Client: An aspartate sits on a helix of my target, beside a leucine, an isoleucine and a methionine. The protein is a Nitratireductor response regulator, possibly just one domain, and my binder is a nanobody.

Target: MKQKLLDGLQIMLVEEEALIAMDMEQLCYDNGAARVVTFGTLSSAAAHAATASVDAAILDIRLQGQWATELGHTLAARQVPFIFATSYTDAEPIFTEFPGAIIVPKPYSDTELMQALVQATRTVRSRESS

Starting nanobody: QVQLQESGGGLVQAGDSLRLSCAASGRTDSIKTMGWFRQAPGKEREFVAGILWSGSITHYADFVKGRFTISRDNVKNTVYLQMNSLKPEDTAVYYCAARGYLYRDDPSRYASYWGQGTQVTVSS

Here is the predicted structure of the unmutated complex.
Amino acid sequence: MKQKLLDGLQIMLVEEEALIAMDMEQLCYDNGAARVVTFGTLSSAAAHAATASVDAAILDIRLQGQWATELGHTLAARQVPFIFATSYTDAEPIFTEFPGAIIVPKPYSDTELMQALVQATRTVRSRESS
Amino acid sequence: QVQLQESGGGLVQAGDSLRLSCAASGRTDSIKTMGWFRQAPGKEREFVAGILWSGSITHYADFVKGRFTISRDNVKNTVYLQMNSLKPEDTAVYYCAARGYLYRDDPSRYASYWGQGTQVTVSS
């Protein structure tokens, strides 16, 4: 039986556009995610990221005119793998704060998004094994 | 290239019901999701309800509180918003939106499509 890319994982999504968030959520479930929790605001996402069990996350770079840098730092401090899925235009501050982060520019394919997320999990797992 | 045409808006009284329709045409086989948004004067556009095309899975904004129902008719390529127990706060221009694949043979890219909107006015 073929094992799915996100089999059994708990996924966190941070996306303010509701139709995009619905697409992402279903894509994660189609790839085997056990749970997907979706946030449209930075404040609700930050509360979840601080304490909840999260195996991987997909973040927009900017929500409600605010940068997701603090959320990214919270996830990084907890060694939660994450990717940014975003428009390229305003990414400069994120590139400076997260050199080496995987960034998926919009528009993206389902395959590109899922492969990026899996790659991020492998990178964190490699550091843990050393 | 998807075109969206809303209909069914109008002037009603508080407590009334109204059914909005959104007919999709063009490359409707590329549609992945459809939904309704609204914009009241002086406010930002906000999500109301959405539906996944393939699975009929639905999502609603919290303010809906079970008063609105989104549904679809795949034969007519039409999405409906049944709005019950309308309140003056529901007064807005309601926009139909769709997200779909940009190219017929390449599901790697998406585009968003918007209707022109239909006015709903709920008097007290």

How do they meet?

Consultant: Every structure and outcome here is a prediction from modeling, with nothing measured. Numbering is sequential along each chain, without an antibody scheme. That aspartate, D23, forms a salt bridge with binder R99, while binder K32 pairs with target D110. Framework residues F37 and F47 rest against target L19 and A18, and CDR2 covers target M22 and Q26.

Client: What does the binder substitution L52Q do?

Consultant: Predicted affinity falls. In CDR2, L52 lies against target Q26, whereas the glutamine mutant has no reliable pose. This spot probably prefers a more hydrophobic side chain.

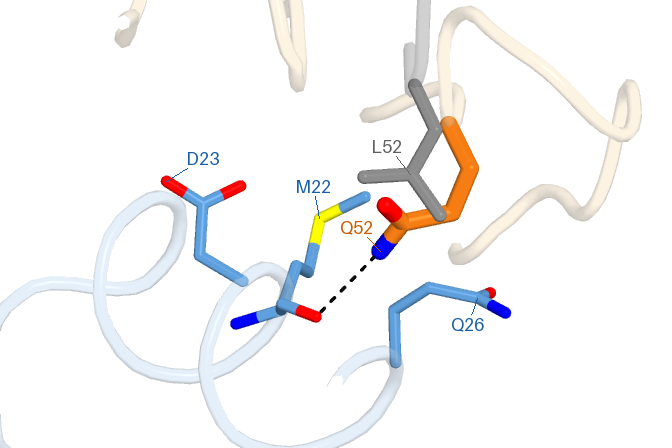
L52Q near target M22, D23 and Q26, with the old side chain gray, the new one orange and target residues blue. Each close-up shows one of several predicted models, with close polar atoms joined by dashes; only those that persist from model to model count as bonds in the text.

Client: And R99K, in CDR3?

Consultant: It lowers predicted affinity. Arginine touches target I20 as well as pairing with D23. Lysine keeps the charge but may fit that geometry less well, though its pose is too uncertain to tell.

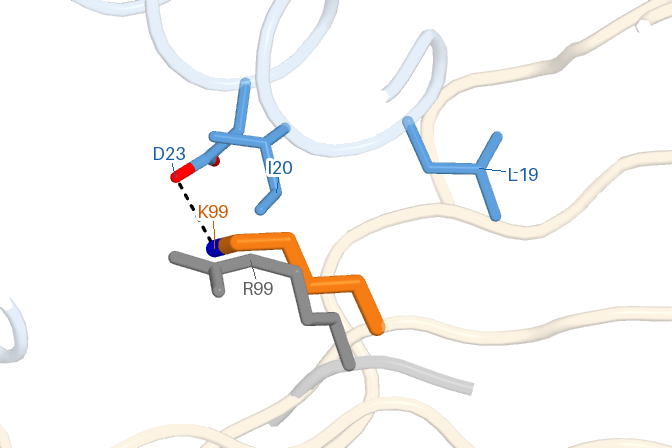
R99K with target L19, I20 and D23.

Client: What about reversing a CDR3 charge with R109E?

Consultant: Predicted affinity drops. R109 leans on target P107, and the mutant cannot be placed confidently. Glutamate may be repelled by the site's acids, such as E112.

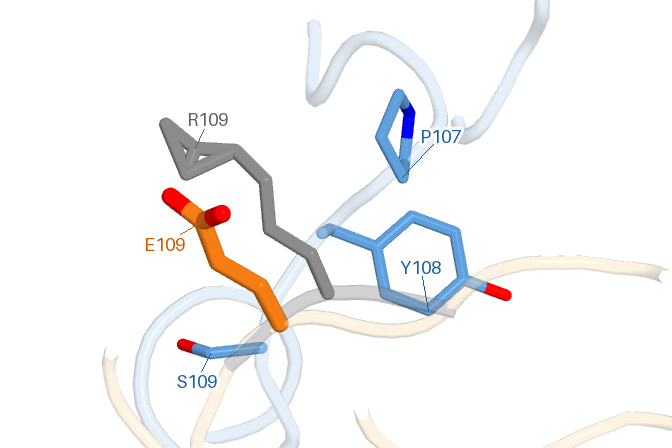
R109E with target P107, Y108 and S109.

Client: How does G50D fare?

Consultant: Predicted affinity falls sharply. This CDR2 glycine just grazes target L19 and M22. No dependable pose emerges with aspartate, which plausibly crowds them and buries a charge.

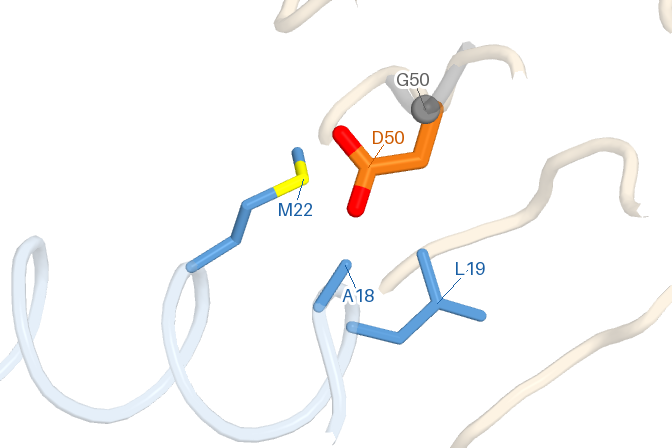
G50D laid onto the earlier design's pose, with target A18, L19 and M22.

Client: And T33S, in CDR1?

Consultant: Predicted affinity rises, making this the best design so far. Threonine only brushes target L19 and D23, while serine hydrogen-bonds to D23. Shedding the methyl group may free the hydroxyl to turn toward it. Binder Y110 loses its hydrogen bond to target D110, but the substitution is kept.

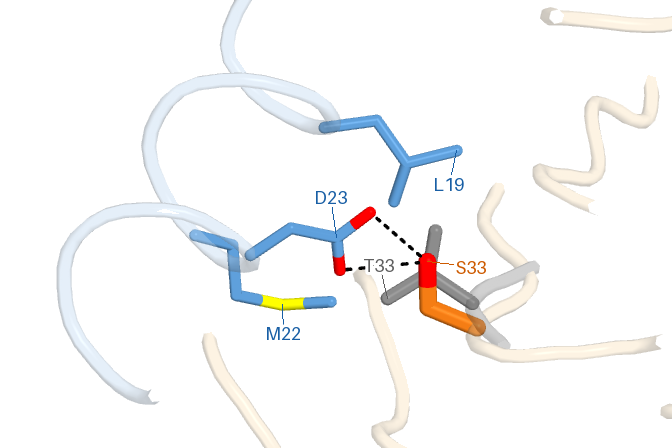
T33S with target L19, M22 and D23.

Client: Suppose we add K32R, L52I, T58I and S108Y together.

Consultant: The group raises predicted affinity and carries forward. R32 retains lysine's contacts with target D23 and D110, and I52 retains leucine's with M22 and Q26. I58 now skims target M22, and binder Y108 settles against target S109. Elsewhere, binder I57 packs against target E25, H59 hydrogen-bonds to it, and Y110 regains its bond to D110. Broader coverage may be the reason, but no single substitution can take the credit.

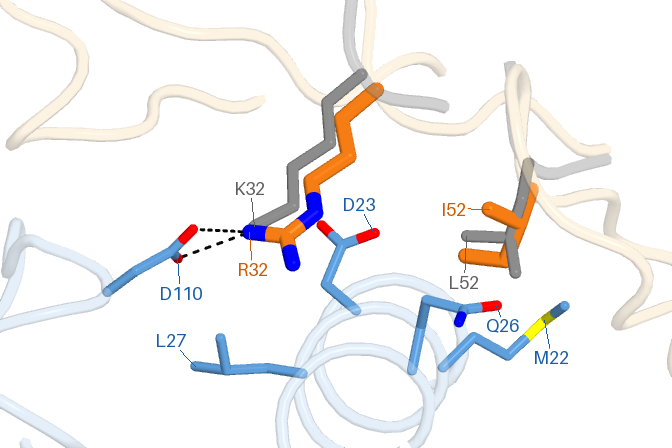
L52I and K32R with target M22, D23, Q26, L27 and D110.

Client: What happens with G35T?

Consultant: Predicted affinity falls far below that of the best design so far. G35, in CDR1, lightly touches target L19. The threonine mutant has no trustworthy pose, perhaps because its branched side chain takes space the leucine needs.

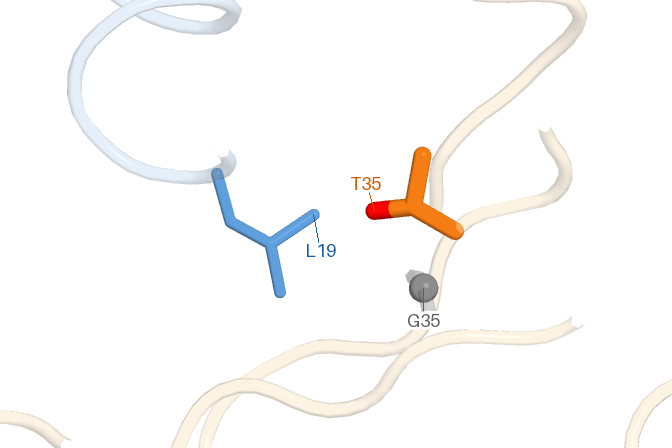
G35T with target L19.

Client: And G35D?

Consultant: There is a steep fall in predicted affinity, and the pose is again uncertain. Aspartate would bring both bulk and charge beside the target's hydrophobic L19.

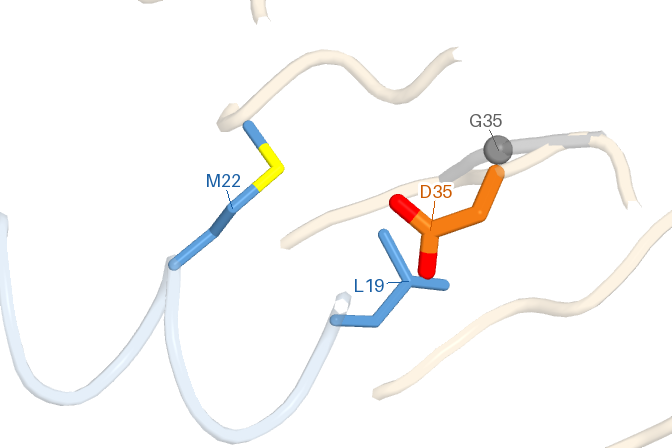
G35D laid onto the earlier design's pose, with target L19 and M22.

Client: What about an aromatic ring, G35Y?

Consultant: Predicted affinity plunges, with no convincing pose. Branched, acidic and aromatic replacements all fare alike, suggesting that glycine's value is the room it leaves for target L19.

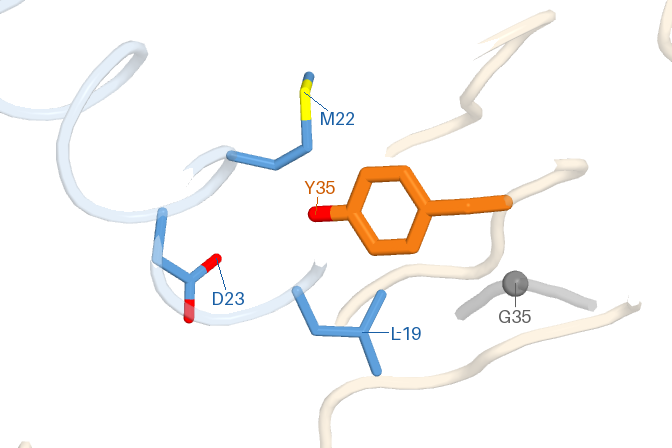
G35Y with target L19, M22 and D23.

Client: How about R32W?

Consultant: Predicted affinity declines. Tryptophan still lies against target D23 but cannot form the salt bridge with D110, which is the likely cost. Binder S33 gains contact with target L19, while R109 loses a hydrogen bond to the backbone of target P107.

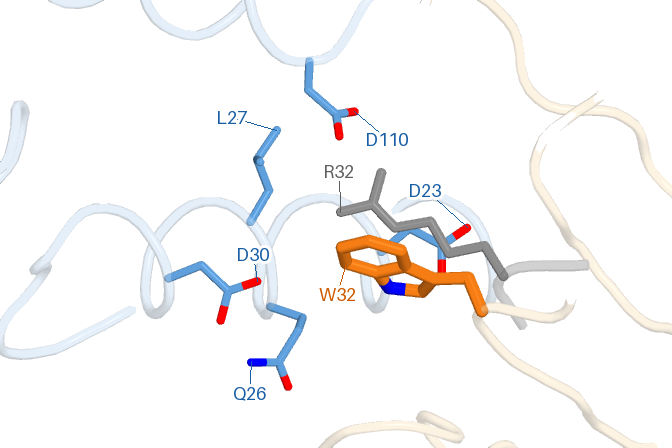
R32W with target D23, Q26, L27, D30 and D110.

Client: And Y110K, in CDR3?

Consultant: It brings predicted affinity down. The tyrosine both packs against and hydrogen-bonds to target D110. Lysine trades these for a salt bridge, and binder R99 gains packing against target D23. Binder R32 already pairs with D110, so a second positive charge may add little.

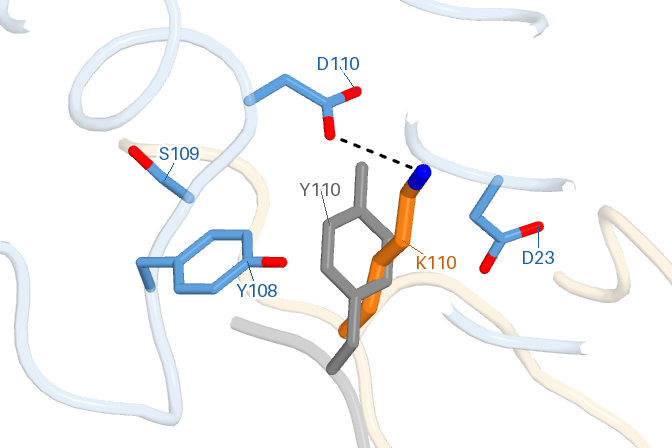
Y110K with target D23, Y108, S109 and D110.

Client: What of G35L, I51Y, P107I and Y110Q combined?

Consultant: Predicted affinity falls a long way. Beforehand, binder G35 and I51 graze target L19 and M22 respectively, binder P107 has no lasting contact, and Y110 engages target D110. Afterward, the pose is unresolved. Given the other position 35 mutants, G35L is my suspect, but it is not isolated here.

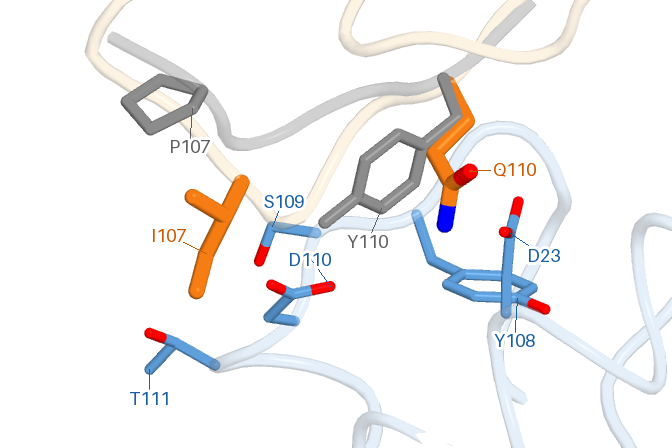
Y110Q and P107I laid onto the earlier design's pose, with target D23, Y108, S109, D110 and T111.

Client: And G50S?

Consultant: The drop in predicted affinity is large, and the mutant lacks a reliable pose. Serine is small and neutral, so charge alone seems not to explain G50D. There may be no room for a side chain beside target L19 and M22.

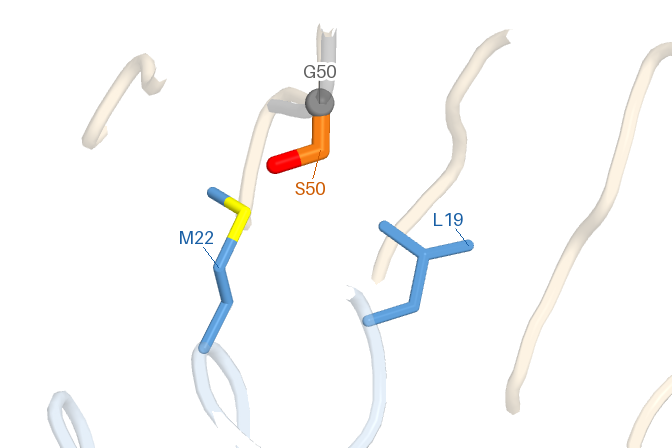
G50S laid onto the earlier design's pose, with target L19 and M22.

Client: What does L102F do?

Consultant: Predicted affinity stays about level. This CDR3 leucine only brushes target P107, and phenylalanine makes no consistent contact, so little seems at stake. Leucine stays.

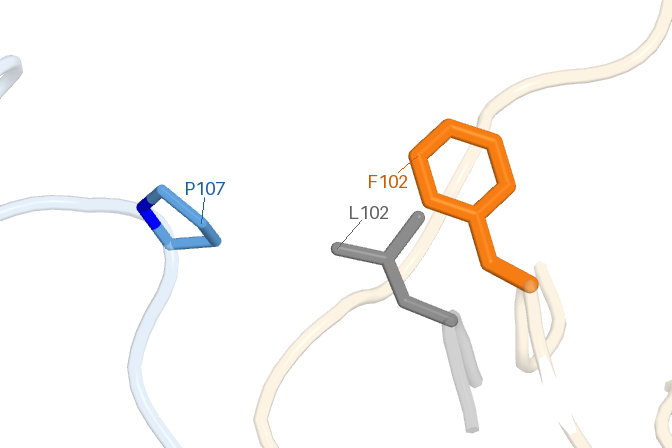
L102F with target P107.

Client: Consider I52Y, R99V, R109W and Y110I together.

Consultant: Predicted affinity hardly moves, and the group is not kept. Y52 holds target Q26 but lets go of M22. V99 still covers target L19 and I20, without the D23 salt bridge. W109 gives up arginine's contacts with target P107 and its salt bridge with E112, and binder I110 packs against target Y108 instead of D110.

Meanwhile, binder R32 gains a salt bridge with target D23, S33 moves its hydrogen bond from D23 to the L19 backbone, and S56 bonds to target Q26. These gains may offset the losses, so neither R99 nor R109 looks indispensable in this combination.

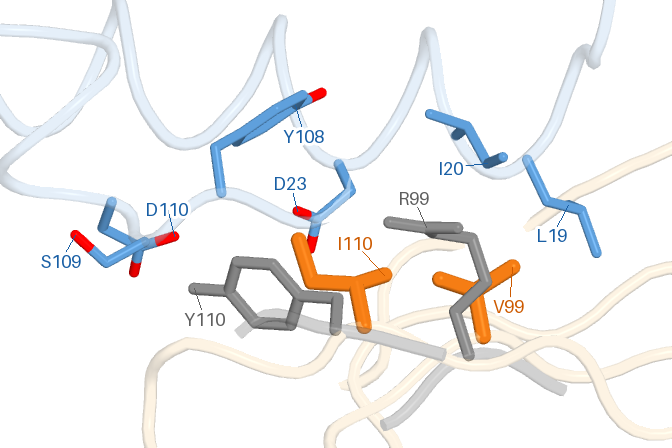
R99V and Y110I with target L19, I20, D23, Y108, S109 and D110.

Client: And R104P, in CDR3?

Consultant: Predicted affinity rises, and the substitution is kept. Neither residue steadily touches the target. Binder R99 gains packing against target D23, but binder Y108 loses target S109, and Y110 loses its contacts with D110. That hardly explains the gain. Proline might stiffen the loop in a favorable shape.

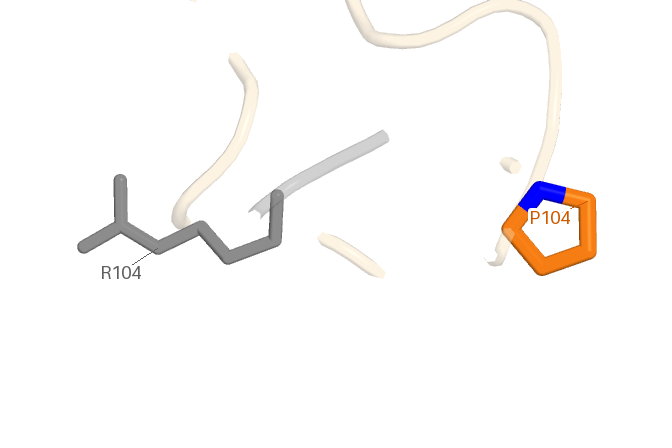
R104P, with the old binder laid onto the new pose and no target residue close enough to draw.

Client: Which design is best overall?

Consultant: The one carrying K32R, T33S, L52I, T58I, R104P and S108Y. Its predicted affinity is far above the starting nanobody's, and its interface is modeled with confidence.

Final nanobody: QVQLQESGGGLVQAGDSLRLSCAASGRTDSIRSMGWFRQAPGKEREFVAGIIWSGSIIHYADFVKGRFTISRDNVKNTVYLQMNSLKPEDTAVYYCAARGYLYPDDPYRYASYWGQGTQVTVSS

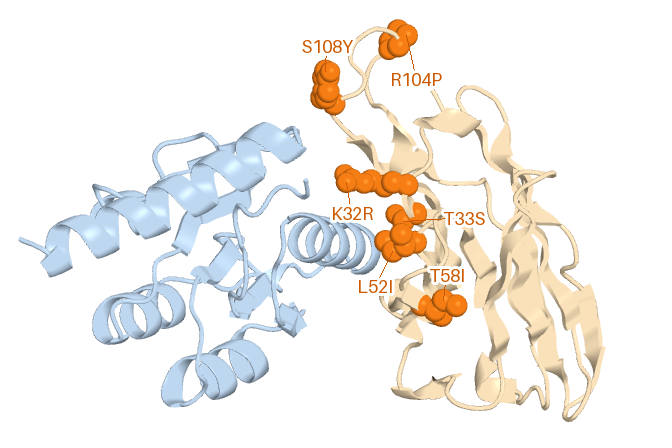
The final complex, with the target pale blue, the binder pale orange and side chains that differ from the start as orange spheres.

Client: So what does this target want from a binder?

Consultant: The predictions favor hydrophobic cover for its helix, with positive charges and hydrogen-bond donors facing its acids. Binder F37 and F47 cover target A18, L19 and M22, while I52 and I57 extend that cover toward Q26 and Y29. Glycines at 35 and 50 appear to leave the room this packing needs.

For the acids, they favor arginine at binder 99 facing D23, a positive side chain at 32 facing D110, and arginine at 109 facing E112 and the backbone of target P107. Serine at 33 and histidine at 59 supply hydrogen bonds to target D23 and E25. Away from the contacts, proline is preferred over arginine at 104.

Above all, they argue against adding a side chain at binder 35 or 50. They also disfavor glutamine at 52, tryptophan at 32, glutamate at 109, and lysine at 99 or 110, so positive charge alone is not enough.